# Editing a minibinder against a CYTH domain-containing protein

The target was a CYTH domain-containing protein from the Parcubacteria group.

Target sequence: MIEVEKRFQPTEEQLNSLLKDAEFLGSKVNHDVYYDYEDYRLMKERVRLRSRNNNFELKLGHSRGVNTEIEDKKEIENYFKTDNLEKFIEQNFVILVEYKTKRIKYKKNGFAIDIDETDFGYNLCEIELMVEREDEVKEAKEKIVNLAKEYNWDVKKVMSKGLEYLRLFKPEIYKELI

Starting binder sequence: SLYEKRKEAYDFFAENFPDELEKIENIPGVAVILRVGYLMYKKMGEGNEDFDIEAALDELADMDEDELEDKLDELEAQ

This is the structural model for those sequences.
Amino acid sequence: MIEVEKRFQPTEEQLNSLLKDAEFLGSKVNHDVYYDYEDYRLMKERVRLRSRNNNFELKLGHSRGVNTEIEDKKEIENYFKTDNLEKFIEQNFVILVEYKTKRIKYKKNGFAIDIDETDFGYNLCEIELMVEREDEVKEAKEKIVNLAKEYNWDVKKVMSKGLEYLRLFKPEIYKELI
Amino acid sequence: SLYEKRKEAYDFFAENFPDELEKIENIPGVAVILRVGYLMYKKMGEGNEDFDIEAALDELADMDEDELEDKLDELEAQ
Repeated sequence: MIEVEKRFQPTEEQLNSLLKDAEFLGSKVNHDVYYDYEDYRLMKERVRLRSRNNNFELKLGHSRGVNTEIEDKKEIENYFKTDNLEKFIEQNFVILVEYKTKRIKYKKNGFAIDIDETDFGYNLCEIELMVEREDEVKEAKEKIVNLAKEYNWDVKKVMSKGLEYLRLFKPEIYKELI
Repeated sequence: SLYEKRKEAYDFFAENFPDELEKIENIPGVAVILRVGYLMYKKMGEGNEDFDIEAALDELADMDEDELEDKLDELEAQ
């Protein structure tokens, strides 16, 4: 399964209008920590190692916003050629990005809708679809954009939480990554 | 590498068009915008005083991610 997602920043009125008939799925607080070498080489190659509430995820970024996501700890250990991920992190990585997010989750007509409020003042909404094949990605992106346009949302590009964190708190690193 | 290509474009704009870079550096996807702008300048703008790099960057900033990546692929294939 491939996750196809886009980020938005609707007004409160626009958001409430879209969510009026959506199914509320709950809310939670995520504590995200992104690890990297001191020279940011993972981010430079579109690789992100995240701990979310003590569960690891490795994201491998591709062009056009497509990501390969690996949550199996053994697979992540194989990627870094270690049999102990926590020890490898302690010996080789620093914390690059760290924040908490209150995430409110909805479902509407097969779309997953996440409303994120970070502890550093950056808020956004993510809309996503899951598809089975890469050739379905373009159509899925169009469906997401069309949903947003139906409710008059601005479809301009929106910064990811991690990159916005870097822009605000580690601008020298941000500039090196752009 | 991907990073080296991005750094080449960034360094070019930082050296030659710093005011224009400052206007767009906080726009999502700026790395791709700068790489596309750099390639457009090298192919169409070098030695051409009529080439408006600021207008080119403004146009690229309004493109969506897929349009930018398609344009990048076209320019890199030449």

All structures and effects on binding described here were computed, not measured by experiment.

## p.Asp73Asn

With p.Asp73Asn, predicted binding deteriorated relative to the starting design, which remained the template. Asp73, in the binder's fifth helix, had formed a salt bridge with target Arg64, whereas asparagine only grazed that residue. The side chains are similar in size, so the lost negative charge was the likely cause.

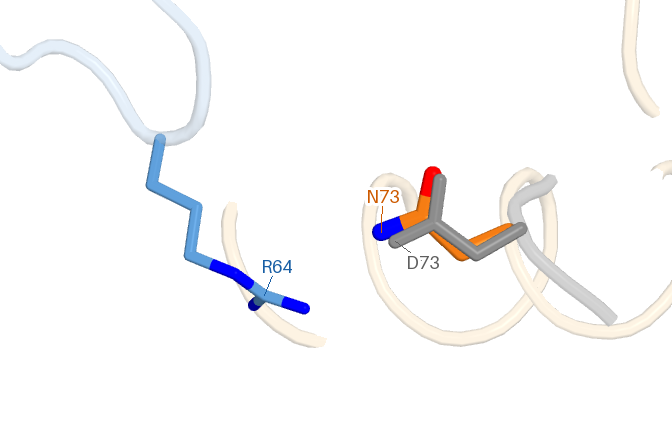
The p.Asp73Asn edit beside target Arg64, with the old side chain in gray, the new one in orange and the target in blue. Here and below, any dashes link polar atoms that lie close in one sampled model; the discussion ignores those that don't recur across predictions.

## p.Tyr3Val, p.Arg6Lys and p.Glu69Asn

For this variant, the computed strength of binding shrank sharply, and the template was kept. In the binder's first helix, Tyr3 had rested against target Lys44 and hydrogen-bonded to Glu176, while Arg6 sat near the like-charged target Arg46. Binder Glu69, in the fifth helix, had touched target Arg64. Valine lacks tyrosine's ring and hydroxyl, but the variant could not be placed reliably and no single edit could be blamed.

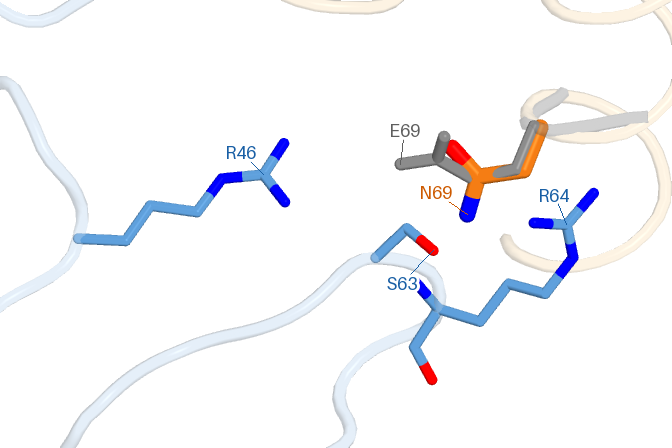
The p.Glu69Asn edit, laid onto the template's pose, near target Arg46, Ser63 and Arg64.

## p.Ala31Asn, p.Glu65Lys and p.Asp66Lys

According to the prediction, this variant bound far worse than the template, and it was dropped. Ala31, in the binder's third helix, had nestled against target Ile178. In its fifth helix, Glu65 had brushed target Arg64 and Gly65, and Asp66 had paired with target Lys141. No dependable pose emerged. Lysines facing positive target residues may have been repelled, although the polar edit beside Ile178 could also have mattered.

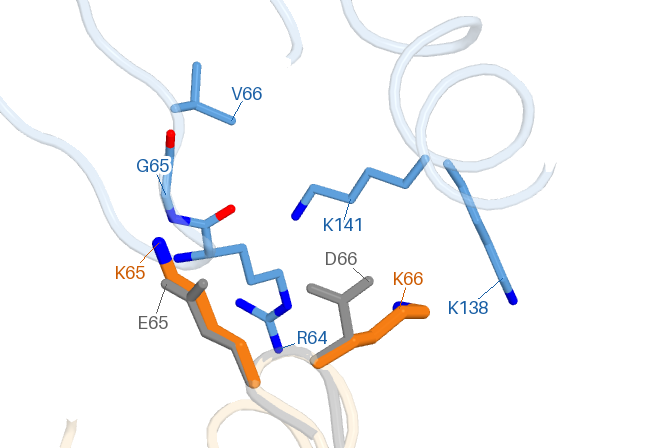
The p.Glu65Lys and p.Asp66Lys edits, laid onto the template's pose, near target Arg64, Lys138 and Lys141.

## p.Tyr10Ile, p.Ala31Glu and p.Leu34His

Set against the template, this variant's modelled binding was far inferior, so it was discarded. Binder Tyr10, from the first helix, and Ala31 had both leaned on target Ile178, with third-helix Leu34 at the fringe. Bringing charged and polar groups to this hydrophobic cluster plausibly disrupted it, but the pose was too uncertain to tell.

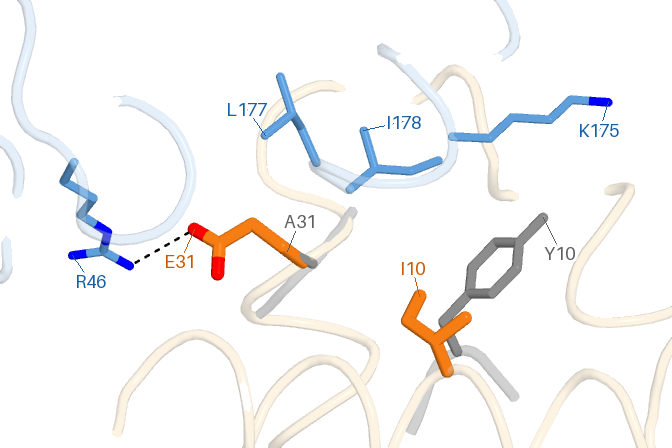
The p.Ala31Glu and p.Tyr10Ile edits near target Arg46, Lys175, Leu177 and Ile178.

## p.Glu25Trp

The p.Glu25Trp edit strongly disfavored predicted binding and was not retained. Glu25, in a binder loop, had hydrogen-bonded through its backbone to target Tyr174. Tryptophan keeps that backbone, yet the model found no convincing placement. Its large ring may not have fitted.

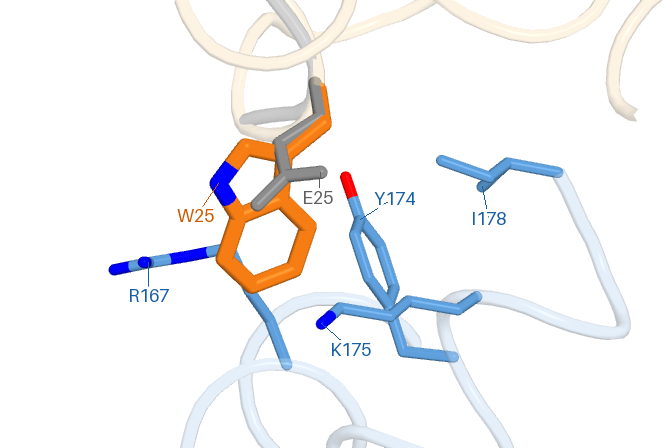
The p.Glu25Trp edit near target Arg167, Tyr174, Lys175 and Ile178.

## p.Arg6Lys, p.Leu34Val and p.Asp73His

Under these edits, expected affinity went down steeply, and the template stood. Lysine preserved the binder's positive charge near target Arg46, valine shortened a marginal neighbor of target Ile178, and histidine removed a carboxylate paired with target Arg64. That last loss had been costly before, but without a trustworthy pose the effects could not be separated.

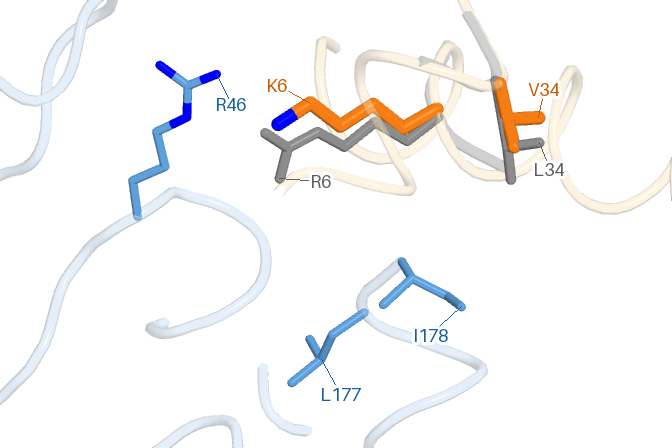
The p.Arg6Lys and p.Leu34Val edits, laid onto the template's pose, near target Arg46, Leu177 and Ile178.

## p.Leu34Val and p.Asp70Asn

Predicted binding deteriorated with p.Leu34Val and p.Asp70Asn, and neither was kept. Binder Val34 made no consistent contact where leucine had grazed target Ile178. In the binder's fifth helix, Asn70 offered target Arg64 a hydrogen bond in place of a salt bridge. A neutral amide usually attracts arginine less than a carboxylate does, though either edit could have contributed.

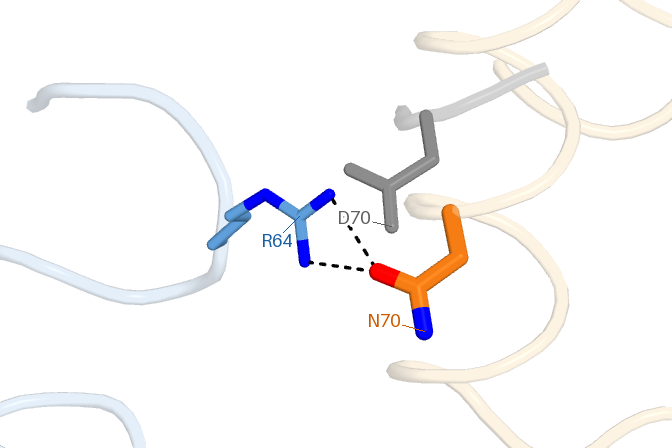
The p.Asp70Asn edit beside target Arg64.

## p.Glu25Asp

For the p.Glu25Asp variant, the modelled strength of binding shrank greatly, leaving the template unchanged. The shorter acid kept the backbone hydrogen bond to target Tyr174, and binder Arg6 even gained one to the backbone of target Leu177. The contacts did not explain the loss.

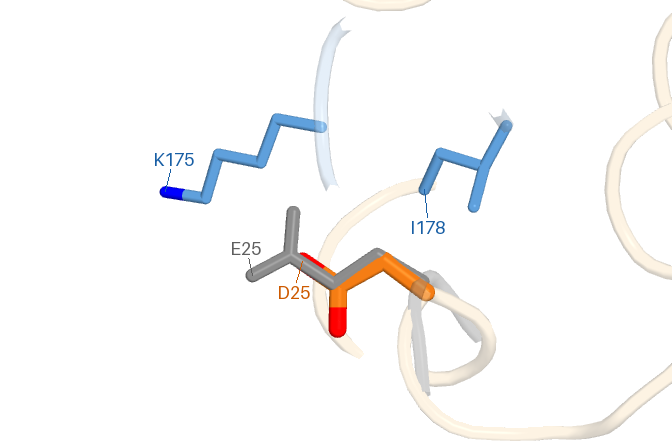
The p.Glu25Asp edit near target Lys175 and Ile178.

## p.Val30Arg, p.Ala31Phe and p.Leu34Tyr

This variant was predicted to bind much worse than the template and was set aside. In the binder's third helix, Val30 and Ala31 had sat against target Ile178, with Leu34 just within reach. Every replacement was larger and one was charged, so crowding was a reasonable suspicion, though no reliable pose was available to confirm it.

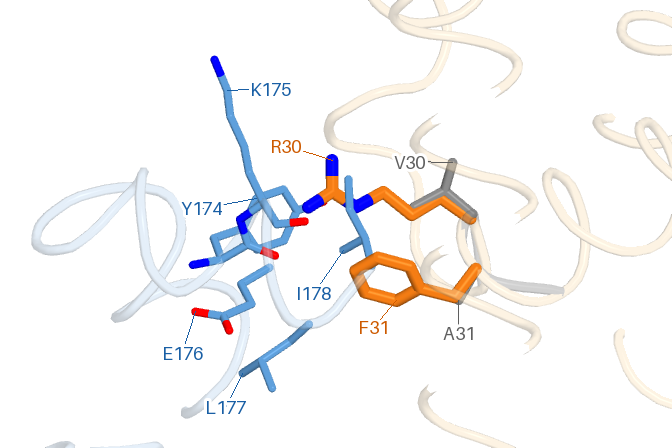
The p.Val30Arg and p.Ala31Phe edits, laid onto the template's pose, near target Tyr174, Leu177 and Ile178.

## p.Ala31Gly, p.Asp66Gly and p.Asp70Leu

Compared with the template, this variant's computed binding was greatly inferior, and it went no further. The edits removed the methyl group touching target Ile178 and the acids paired with target Lys141 and Arg64. Glycine also tends to destabilize helices. Any of these could have left the complex as poorly defined as it was.

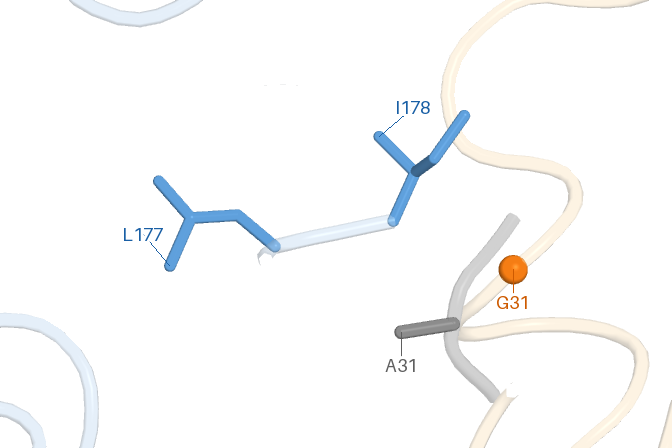
The p.Ala31Gly edit near target Leu177 and Ile178.

## p.Tyr10Gln

The p.Tyr10Gln edit heavily disfavored modelled binding and was rejected. Tyrosine had lain against target Ile178, whereas glutamine only skimmed Lys175, Glu176 and Ile178. A new salt bridge between binder Glu69 and target Arg46 did not compensate. This single edit suggested that the ring's broad nonpolar face mattered.

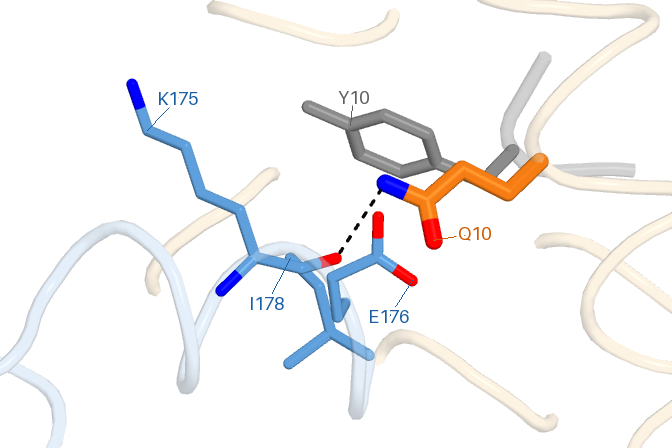
The p.Tyr10Gln edit near target Lys175, Glu176 and Ile178.

## p.Glu65Tyr

Under p.Glu65Tyr, predicted affinity went up, and this variant became the template. Glutamate had scarcely reached target Arg64 and Gly65, but tyrosine settled against target Lys157, and binder Asp66 gained packing with target Lys141. An aromatic ring can lie along a lysine's nonpolar stem, which probably made better use of this position.

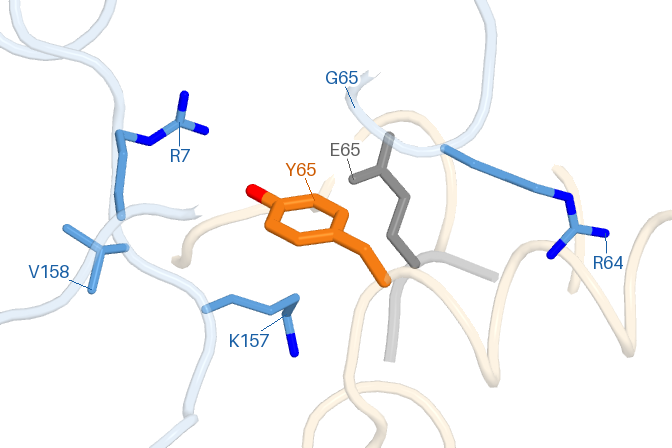
The p.Glu65Tyr edit near target Arg7, Arg64, Lys157 and Val158.

## p.Glu25Ile, p.Ile27Thr and p.Asp64Asn

Computed binding improved with these loop edits, and all were carried into the template. Binder Ile25 kept the backbone hydrogen bond to target Tyr174 and added contact with Ile178. Binder Thr27, like the isoleucine before it, stayed peripheral to target Met159 and Tyr174, now also brushing Lys157. Binder Asn64 rested on target Val155, where aspartate had only grazed Lys157.

Elsewhere, binder Tyr3 gained a hydrogen bond to the backbone of target Glu176, and binder Tyr65 and Arg6 approached target Arg64. Binder Asp66 lost target Lys141, and binder Glu69 lost its packing against Arg64. A moderately sized hydrophobic residue may have suited position 25 better than an acid or tryptophan, but its contribution was not isolated.

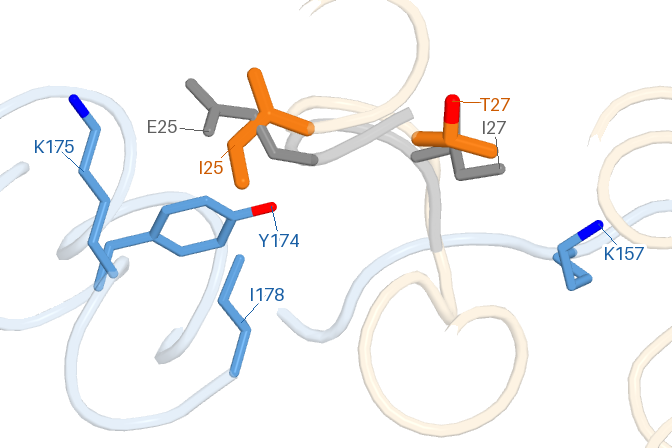
The p.Glu25Ile and p.Ile27Thr edits near target Lys157, Tyr174, Lys175 and Ile178.

## p.Asn26Gln and p.Asn64Tyr

For this variant, the expected strength of binding shrank markedly, so the template was retained. Binder Gln26 kept asparagine's contact with target Arg167 and added a hydrogen bond, while binder Tyr64 still touched target Val155. However, binder Tyr3 and Tyr65 lost their hydrogen bonds to the backbones of target Glu176 and Val158, respectively. The larger loop residues may have shifted the binder.

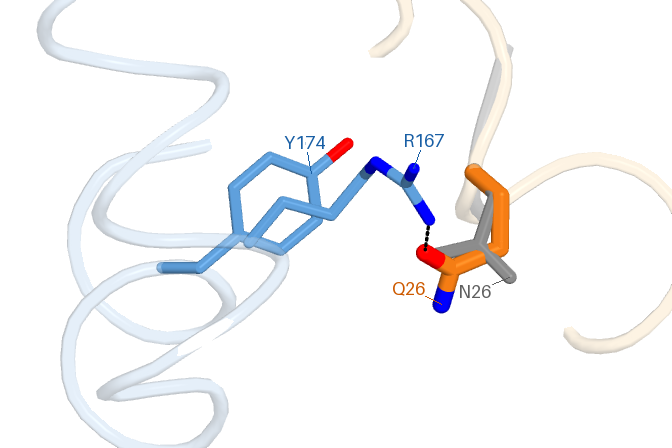
The p.Asn26Gln edit near target Arg167 and Tyr174.

## p.Asp11Asn and p.Glu69Asp

According to the prediction, this variant bound better than the template, which it replaced. Position 11, in the binder's first helix, made no lasting target contact with either residue. Binder Asp69 preserved the salt bridge that glutamate had by then formed with target Arg64. Binder Tyr3 gained a hydrogen bond to target Glu176, and binder Lys7 one to the backbone of target Lys175. The first helix may have seated better, though neither edit was tested alone.

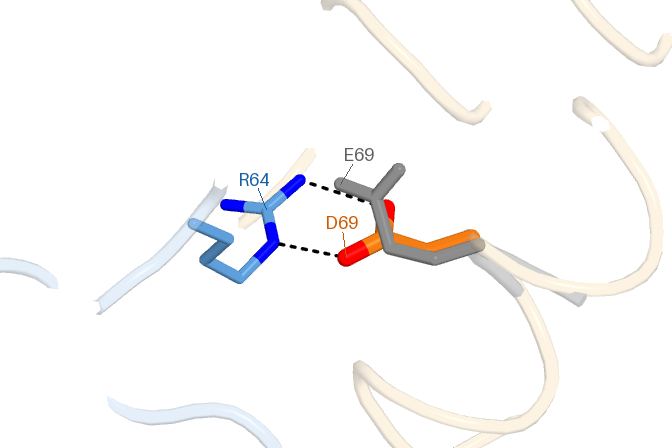
The p.Glu69Asp edit beside target Arg64.

## What the predictions favored

The best design carried p.Asp11Asn, p.Glu25Ile, p.Ile27Thr, p.Asp64Asn, p.Glu65Tyr and p.Glu69Asp. It was predicted to bind far better than the starting design, with a confidently modelled interface.

Final binder sequence: SLYEKRKEAYNFFAENFPDELEKIINTPGVAVILRVGYLMYKKMGEGNEDFDIEAALDELADMNYDELDDKLDELEAQ

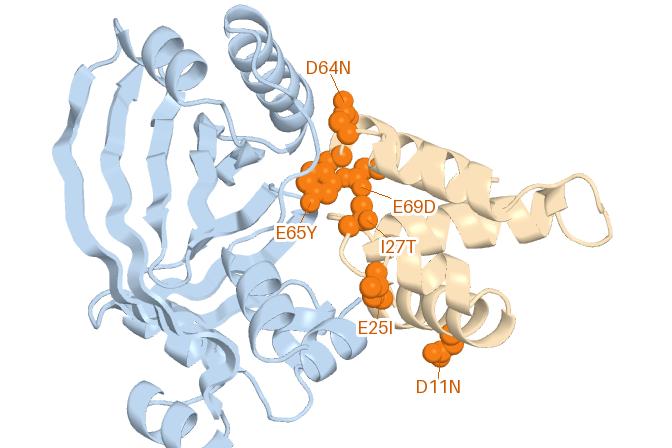
The final complex, with the target in pale blue, the binder in pale orange and the side chains that differ from the start as orange spheres.

The predictions favored a nonpolar surround for target Ile178, supplied by binder Tyr10, Ile25, Val30 and Ala31. Nearby, binder Tyr3 and Lys7 provided hydrogen bonds to target Glu176 and Lys175. Along target Lys157 to Met159, the models favored binder Pro28, backbone hydrogen bonds from binder Ala61 and Met63, and an aromatic residue at 65, whose tyrosine also bonded to the target's Val158 backbone.

Acids in the binder's fifth helix suited the target's basic residues. In the final model, Asp69 paired with target Arg64 and Asp66 with target Lys6, although the earlier salt bridges from Asp70 and Asp73 no longer featured.

The predictions argued against glutamine at binder position 10, tryptophan or aspartate at 25, and neutralizing Asp73 in the starting design. On the weaker evidence of combined edits, they also disfavored replacing Ala31, adding lysines at 65 and 66, and enlarging positions 26 and 64 together.